Fitting a nanobody to a RelE/ParE family toxin

The site considered here poses a mixed chemical problem. Its helices and strand present isoleucine, leucine and valine side chains alongside lysine, arginine and aspartate, so a binder has to cover oily surface without stranding charges away from water. The target is a bacterial toxin of the RelE/ParE family, from a type II toxin-antitoxin system, and the binder is a nanobody (VHH).

Target sequence: MYRIKIEKAATRVLKELSVAERVRIVQAIDGLKTNPHPHGAVKLSGGQGLYRLRSGDYRVIYRIENAELLVLVVKVGHRREVYR

Starting binder sequence: AVQLQASGGGFVQPGGSLRLSCAASGFTVNDYEMGWFRQAPGKEREFVSAIIVAFDLTYYADSVKGRFTISRDNSKNTVYLQMNSLRAEDTATYYCARSERWNVGGYYYTSAYDVWGQGTQVTVSS

This is the structural model for those sequences.
Amino acid sequence: MYRIKIEKAATRVLKELSVAERVRIVQAIDGLKTNPHPHGAVKLSGGQGLYRLRSGDYRVIYRIENAELLVLVVKVGHRREVYR
Amino acid sequence: AVQLQASGGGFVQPGGSLRLSCAASGFTVNDYEMGWFRQAPGKEREFVSAIIVAFDLTYYADSVKGRFTISRDNSKNTVYLQMNSLRAEDTATYYCARSERWNVGGYYYTSAYDVWGQGTQVTVSS
């Protein structure tokens, strides 16, 4: 199983969401523990090794460190704002 | 062996404070959601508080918001429940539990938790 780490800024976003939105996003991140390449996840361009997972109107941006079996969630945000 | 050891209960006057501890062995709390539940005699076990330890992301039942604080100490593989401004209705056996799934939205179904500690008694008496 992959361990999950999350950047402080992404945790702040989760704390500000409605309960329903938070549950959906946290459950999606929980799934990365067993499959960091779920259906609908895409590799982002830019050569940074980043992936995007969708959860409703929100996006989870993450990196996979396969040698350490680690998923680092770098950003969570609304689809209109997350890429900035 | 996966185990949870809850401790720190006792007798306290209304308005007093207690801190409960839940020490884990056989797994790392940082990988799980940890929760506190309580059960008064003749009542169903009810949700008190939960934490996704890795994110320090917390949730509280409405009846304890502002009075109780869940926290963790990863170096001791332990979660805590700080209980302030205690009331008679807080009297119960308190249980800690582990969930493999992260349910931070206030899911308090006992069936969502797969490992349970033995209870510790909290008695608030005037």

All structures and outcomes here are computed predictions, not experimental measurements. Residues are numbered sequentially along each chain, without an antibody numbering scheme. Each step mutates the baseline, meaning the best binder so far, and is compared with it. At the start, the binder meets the target through all three binding loops: Asp31 in CDR1, Phe55 and Leu57 in CDR2, and Trp102 and Val104 in CDR3.

1. The binder is changed by p.Ala54Val in CDR2, where alanine only grazes target Ile4. What follows for predicted binding is enhancement, and the mutation joins the baseline. Valine lightly touches target Ile4, Lys5 and Ile6, so its two extra methyl groups probably fill a little space beside this strand.

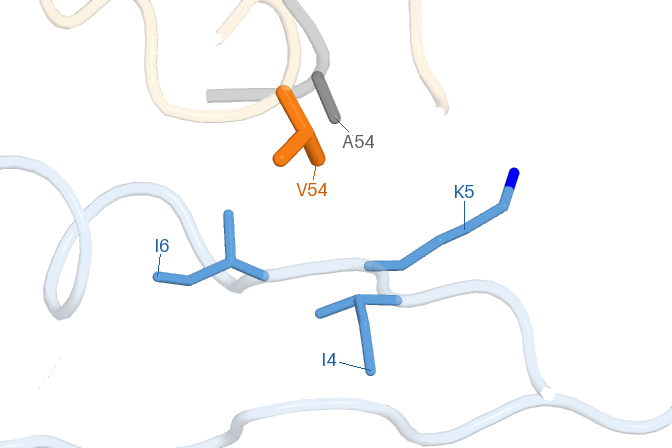
The p.Ala54Val site, with the old side chain in gray, the new one in orange, and target Ile4, Lys5 and Ile6 in blue. Throughout, dashed lines are the polar contacts of just the one model drawn; the discussion ignores those that don't recur across predictions.

2. This step combines p.Trp102Phe, p.Val104Pro and p.Gly105Ile in CDR3. Trp102 spreads over target Ile4, Val26, Ile29, Asp30 and Lys33, Val104 rests on target Val23 and Val26, and Gly105 skims target Val23. Here is what the trio does: it sharply lowers predicted affinity, and the baseline stays. The variant cannot be placed reliably on the target, so contacts cannot tell us which mutation is responsible.

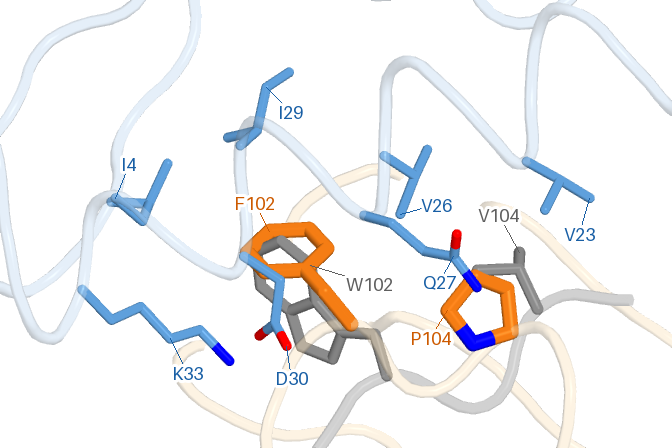
The p.Trp102Phe and p.Val104Pro mutations overlaid on the baseline pose, near target residues including Val23, Val26 and Asp30.

3. Next come p.Val54Leu, p.Arg101Gly and p.Trp102Phe. Val54 brushes the target strand, Arg101 in CDR3 forms a salt bridge with target Asp30, and Trp102 covers the patch around target Val26. The set is a large predicted loss for binding and is discarded. No dependable pose emerges. Glycine removes a charge and loosens the backbone, which may contribute, but its effect is not isolated.

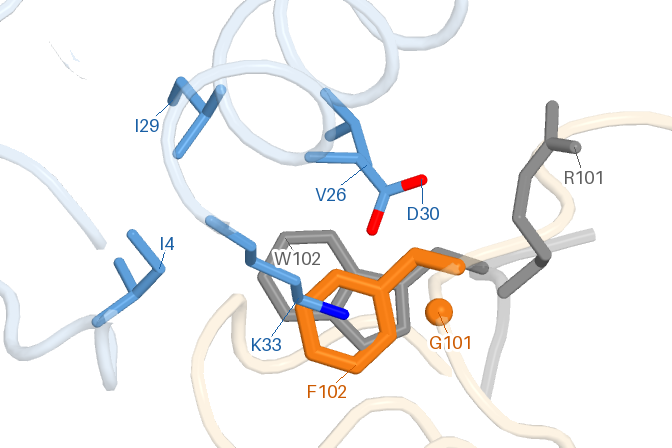
The p.Trp102Phe and p.Arg101Gly mutations overlaid on the baseline pose, with target Ile4, Val26, Ile29, Asp30 and Lys33.

4. The binder is changed by p.Asp31Phe, p.Val54Leu and p.Leu57Asp. Asp31 lies against target Arg3, Val54 borders the same strand, and Leu57 leans on target Lys15 and Arg22. What follows for modelled binding is severe impairment, so the baseline holds. The binding geometry is uncertain, leaving the cause open, though an acid at a position near two basic residues is evidently not enough to carry this combination.

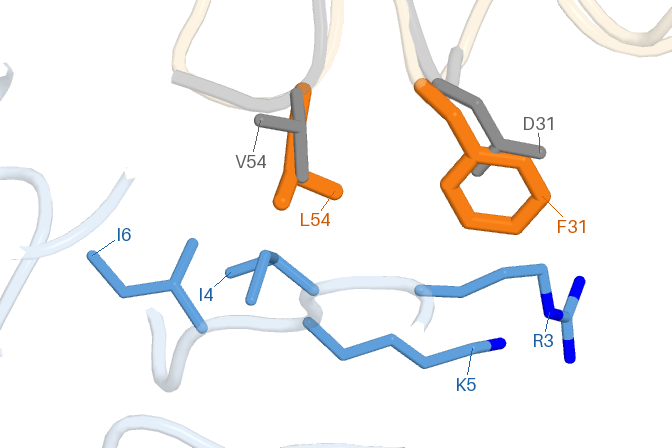
The p.Asp31Phe and p.Val54Leu mutations overlaid on the baseline pose, with target Arg3, Ile4, Lys5 and Ile6.

5. Now p.Glu100Pro accompanies p.Trp102Phe and p.Val104Pro. Glu100 in CDR3 touches target Met1 and makes a backbone hydrogen bond to target Lys33, while Trp102 and Val104 both cover target Val26. Together the mutations greatly raise predicted affinity, and all three enter the baseline. Pro100 only skims target Lys33. Phe102 packs against target Val26, Asp30 and Lys33 and adds a backbone hydrogen bond to that aspartate, while Pro104 covers target Val23, Val26 and Gln27. Proline restricts the backbone, so the pair may hold CDR3 in a suitable shape. Two of these mutations also appear in step 2, which shows how much their companions matter.

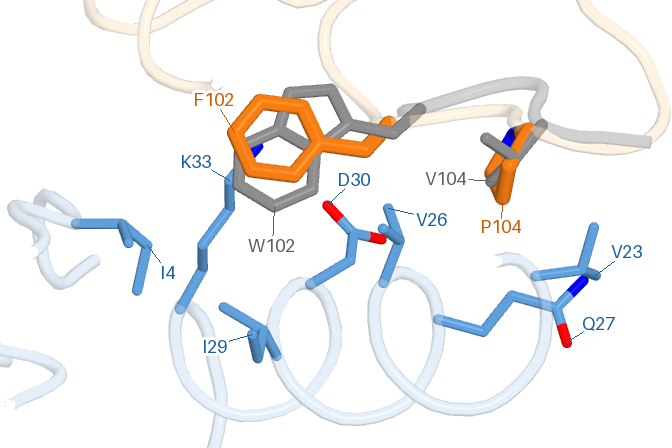
The p.Trp102Phe and p.Val104Pro sites, with target residues including Val23, Val26, Gln27, Asp30 and Lys33.

6. This step pairs p.Asp56Glu with p.Phe102Leu. Asp56 in CDR2 forms a salt bridge with target Lys15, and Phe102 lies across target Val26, Asp30 and Lys33. The pair is a heavy loss for computed binding and is dropped. Glu56 keeps the bridge, but Leu102 retains only its contacts with target Asp30, and binder Pro104 leaves target Gln27. Thinner CDR3 packing is a plausible cause, despite a new backbone hydrogen bond from binder Asp31 to target Lys33.

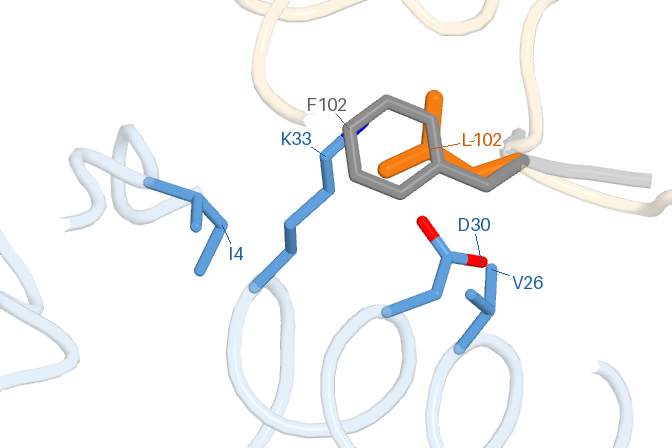
The p.Phe102Leu site, with target Ile4, Val26, Asp30 and Lys33.

7. The binder is changed by p.Val54Ile and p.Pro100Ala. Both old residues make only light contact, Val54 with the target's strand and Thr11, and Pro100 with target Lys33. Predicted binding is severely impaired, and neither mutation is kept. No trustworthy pose is available. Crowding at position 54 and a more mobile CDR3 are both possible explanations.

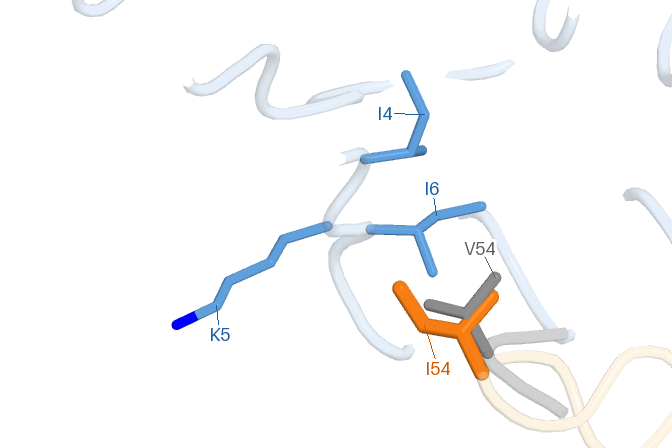
The p.Val54Ile mutation overlaid on the baseline pose, with target Ile4, Lys5 and Ile6.

8. The single mutation p.Phe55Gln replaces a CDR2 ring nestled among target Ile4, Ile6, Leu14, Val26 and Ile29. Here is what it does: it greatly lowers expected affinity, so Phe55 stays. The variant has no well-defined placement. The ring's partners are all nonpolar, so an amide would probably give up its water there without finding replacement hydrogen bonds.

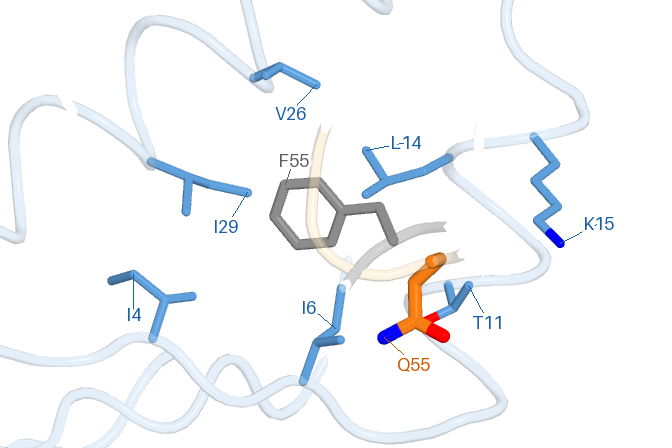
The p.Phe55Gln mutation overlaid on the baseline pose, among target residues including Ile4, Ile6, Leu14, Val26 and Ile29.

9. With p.Asp56Ile, a branched hydrocarbon replaces the acid paired with target Lys15. This is a large predicted loss for binding, and Asp56 remains. Ile56 still lies against the lysine, and binder Val54 gains packing with target Ile6, but the salt bridge is gone. Nonpolar contact apparently cannot replace the charge pair.

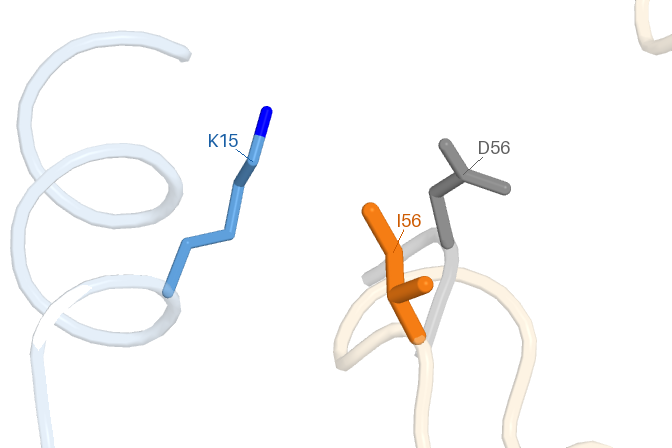
The p.Asp56Ile site, with target Lys15.

10. The binder is changed by p.Tyr109Leu and p.Ala112Val, at CDR3 positions that make no lasting contact with the target. What follows for modelled binding is enhancement, and both join the baseline. Neither new residue engages the target, but binder Arg101 now packs against target Asp30. An indirect effect on loop shape is plausible, though neither mutation can be credited alone.

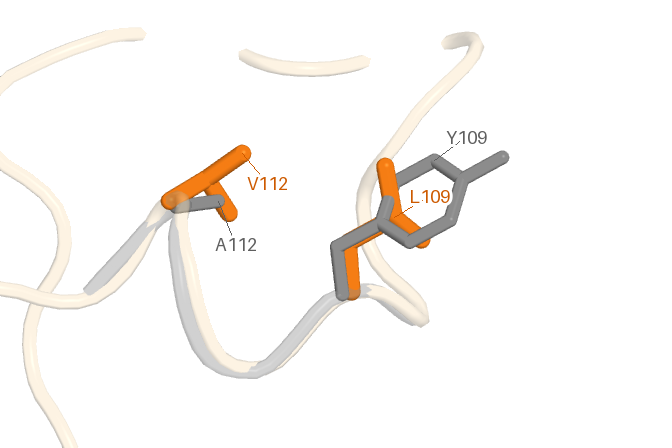
The p.Tyr109Leu and p.Ala112Val sites, with no target residue close enough to be drawn.

11. Two reversions, p.Pro100Glu and p.Pro104Val, come with p.Tyr108Arg. In this baseline Pro100 makes a backbone hydrogen bond to target Lys33, Pro104 covers target Val23, Val26 and Gln27, and Tyr108 in CDR3 has no stable target partner. The set sharply lowers predicted affinity and is discarded. Glu100 keeps the hydrogen bond and regains target Met1, but Val104 misses target Gln27 and binder Arg101 loses its packing with target Asp30. This fits the idea that one or both prolines organize the loop.

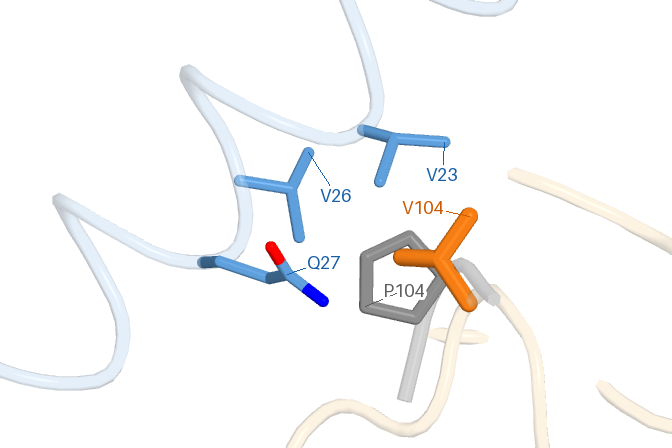
The p.Pro104Val site, with target Val23, Val26 and Gln27.

12. Here p.Gly105Ile and p.Tyr108Gly alter a glycine that skims target Val23 and a tyrosine with no persistent target contact. The pair is a large loss for computed binding, and the baseline stands. Ile105 packs against target Val23 while Gly108 stays unengaged, so the contacts do not explain the result. Removing one glycine and adding another may change which shapes the loop prefers.

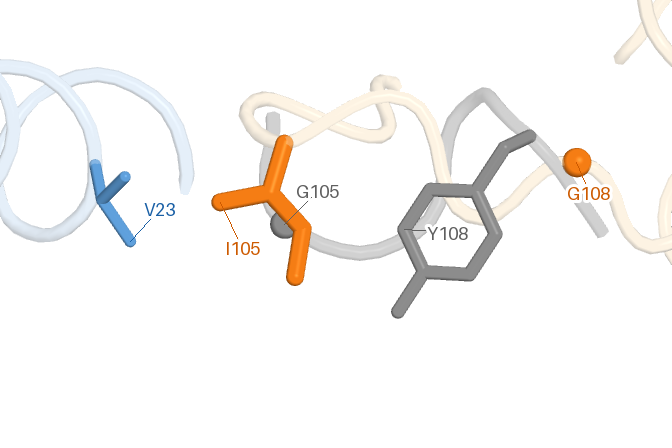
The p.Gly105Ile and p.Tyr108Gly sites, with target Val23.

13. The binder is changed by p.Asp31Tyr, p.Arg101Lys and p.Pro104Gly. Asp31 and Arg101 form salt bridges with target Arg3 and Asp30 respectively, and Pro104 sits on target Val23, Val26 and Gln27. What follows is impairment of predicted binding, so none is kept. Tyr31 still contacts target Arg3, but both bridges disappear, and Lys101 and Gly104 merely brush the surface. Binder Phe102 also trades target Val26 for target Ile4. Any of these changes could contribute. Note that keeping a positive charge at position 101 does not guarantee its bridge.

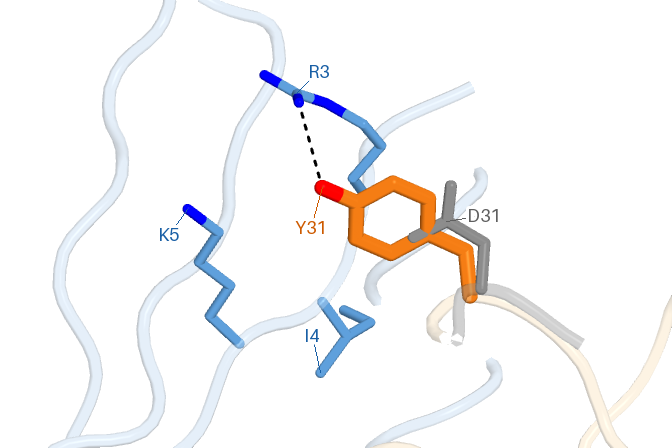
The p.Asp31Tyr site, with target Arg3, Ile4 and Lys5.

14. This step joins p.Phe102Trp to p.Gly105Ile. Phe102 contacts target Val26, Asp30 and Lys33, and Gly105 grazes target Val23. Here is what the larger residues do: they greatly lower modelled affinity, and the baseline stays. Trp102 adds target Ile4 and Ile29, and Ile105 rests on target Val23. However, the backbone hydrogen bonds at binder positions 100 and 102 vanish, and binder Phe55 and Arg101 lose some packing. The added bulk may displace the loop.

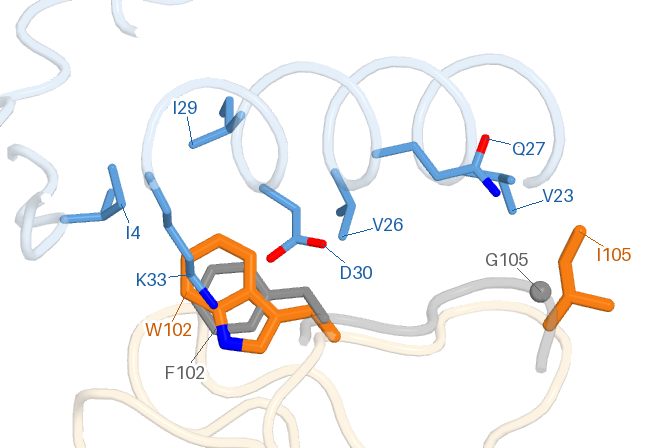
The p.Phe102Trp and p.Gly105Ile sites, with target residues including Ile4, Val23, Val26, Ile29 and Asp30.

15. Next are p.Val54Leu, p.Pro104Val and p.Thr110Ser. Val54 lightly touches the target strand, Pro104 covers its helical patch, and Thr110 in CDR3 makes no sustained target contact. The set is a major predicted loss for binding and is dropped. Leu54 packs against target Ile4 and Ile6, Val104 misses target Gln27, and Ser110 remains unengaged. Binder Asp31 gains a backbone hydrogen bond to target Lys33, but binder Asp31, Phe55 and Asp56 each lose packing. Leucine may make its contacts at its neighbors' expense, though the proline's removal could also explain the outcome.

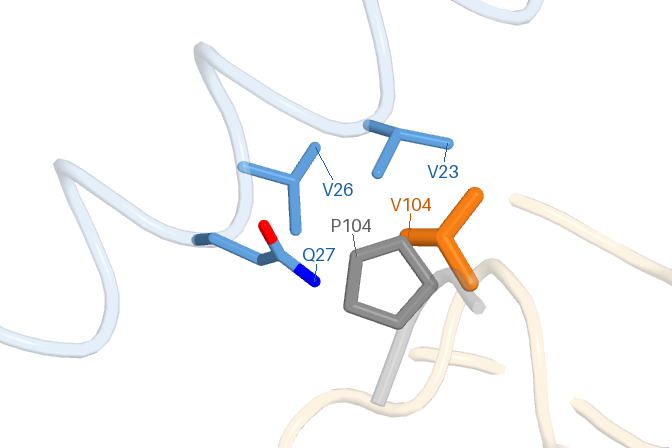
The p.Pro104Val mutation beside target Val23, Val26 and Gln27.

16. The binder is changed by p.Ile52Val and p.Asp56Tyr in CDR2. Ile52 just reaches target Val26, while Asp56 holds target Lys15 through packing, a salt bridge and a backbone hydrogen bond. Severe impairment of expected binding follows, and the baseline holds. Val52 loses touch with the target, Tyr56 only grazes the lysine, and binder Asp31, Phe55 and Pro104 also lose contacts. As in step 9, the missing acid is a likely contributor.

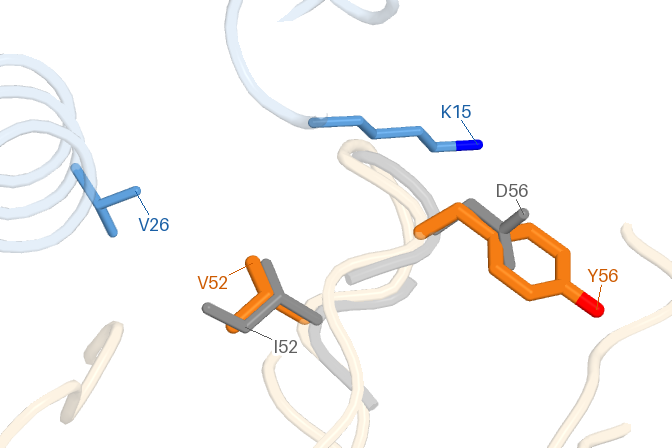
The p.Asp56Tyr and p.Ile52Val sites, with target Lys15 and Val26.

17. Now p.Val53Ile accompanies p.Pro104Val. Val53 in CDR2 has no regular target partner, whereas Pro104 meets target Val23, Val26 and Gln27. The pair lowers predicted affinity and is not kept. Ile53 remains unengaged and Val104 misses target Gln27. Target Asp30 also loses its packing with binder Arg101 and its backbone hydrogen bond with binder Phe102, suggesting a shift in CDR3.

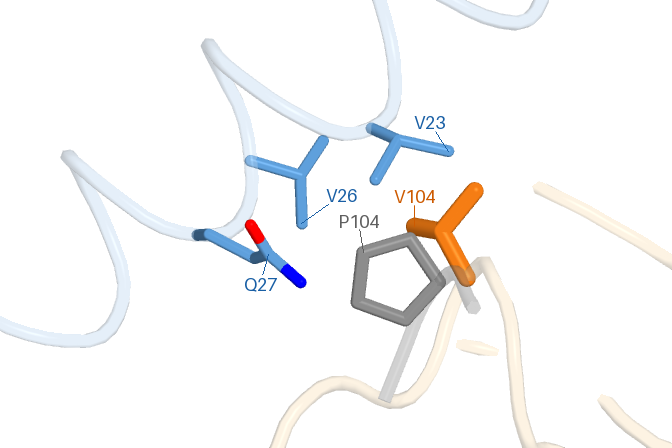
The p.Pro104Val site next to target Val23, Val26 and Gln27.

18. The mutation p.Pro104Thr puts a hydroxyl-bearing side chain where proline meets target Val23, Val26 and Gln27. It is a large loss for modelled binding, so proline stays. Thr104 keeps target Val23 and Gln27 and hydrogen bonds to the latter, but it leaves target Val26, and binder Phe55 and Asp56 lose some packing. The new bond probably cannot repay the lost packing and backbone restraint.

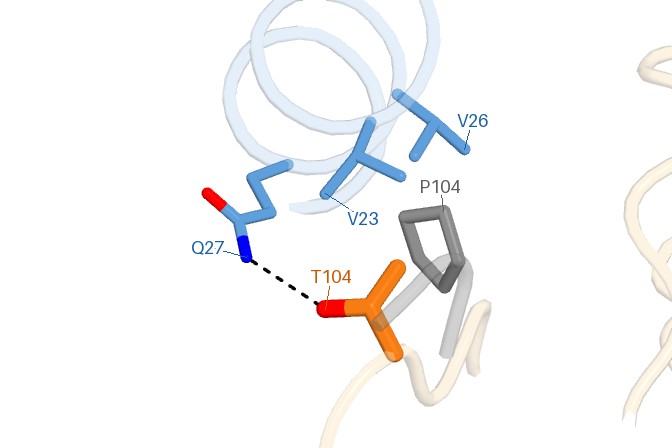
The p.Pro104Thr site, with target Val23, Val26 and Gln27.

19. The binder is changed by p.Pro104Val alone, again replacing the ring that covers target Val23, Val26 and Gln27. What follows for predicted binding is severe impairment, and the baseline is retained. Val104 keeps both target valines but not the glutamine. Since valine is also nonpolar, proline's advantage probably lies in its shape and rigidity. This mutation could account for much of the loss in steps 11 and 15, although the contacts do not explain why step 17 suffers less.

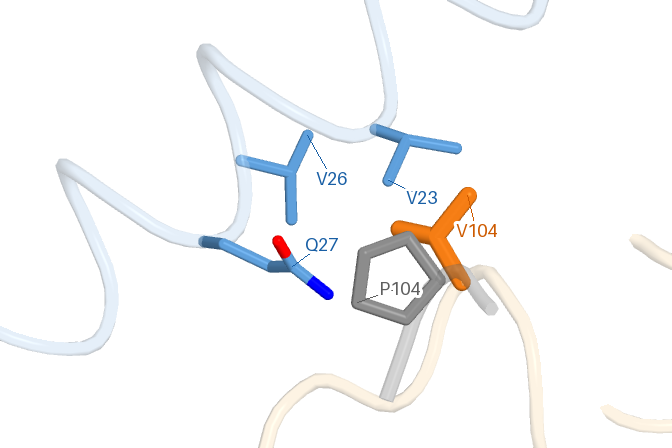
The p.Pro104Val mutation, shown with target Val23, Val26 and Gln27.

The best design overall is the baseline set in step 10. It carries p.Ala54Val, p.Glu100Pro, p.Trp102Phe, p.Val104Pro, p.Tyr109Leu and p.Ala112Val. It is predicted to bind far better than the starting nanobody, and its interface is modelled with confidence.

Final binder sequence: AVQLQASGGGFVQPGGSLRLSCAASGFTVNDYEMGWFRQAPGKEREFVSAIIVVFDLTYYADSVKGRFTISRDNSKNTVYLQMNSLRAEDTATYYCARSPRFNPGGYYLTSVYDVWGQGTQVTVSS

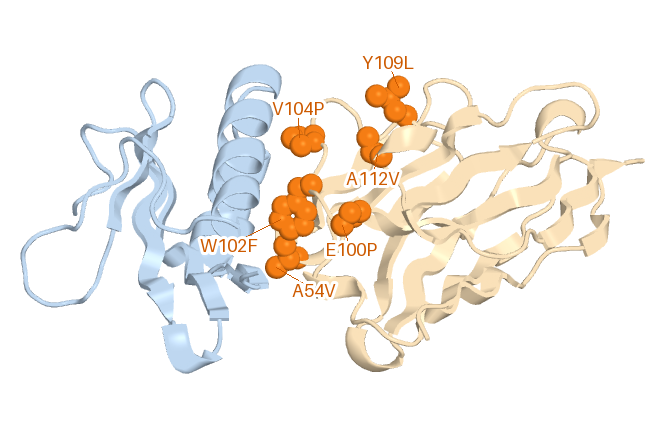
The whole final complex, with the target in pale blue, the binder in pale orange, and side chains that differ from the start as orange spheres.

Against this target, the predictions favor a nonpolar center bordered by matched charges. In CDR2, that means Phe55 among target Ile4, Ile6, Leu14, Val26 and Ile29, a modest valine at position 54, and Leu57 against target Arg22. Around it, binder Asp56 pairs with target Lys15, binder Asp31 with target Arg3, and binder Arg101 with target Asp30. Of these charged positions, only 56 is tested alone.

In CDR3, the predictions favor a restrained loop along the target helix. Pro100 and Phe102 make backbone hydrogen bonds to target Lys33 and Asp30 respectively, Phe102 also covers target Val26, and Pro104 fits against target Val23, Val26 and Gln27. Binder Leu109 and Val112 are favored as a pair, apparently indirectly.

The clearest things to avoid in the binder are a polar amide at position 55, loss of the acid at 56, and replacement of the proline at 104. Side chains larger than valine at 54, isoleucine for glycine at 105, and leucine or tryptophan for phenylalanine at 102 also look unfavorable, although they are tested only in combinations. The predictions do not reward extra contact at one position when it unsettles the rest of the interface.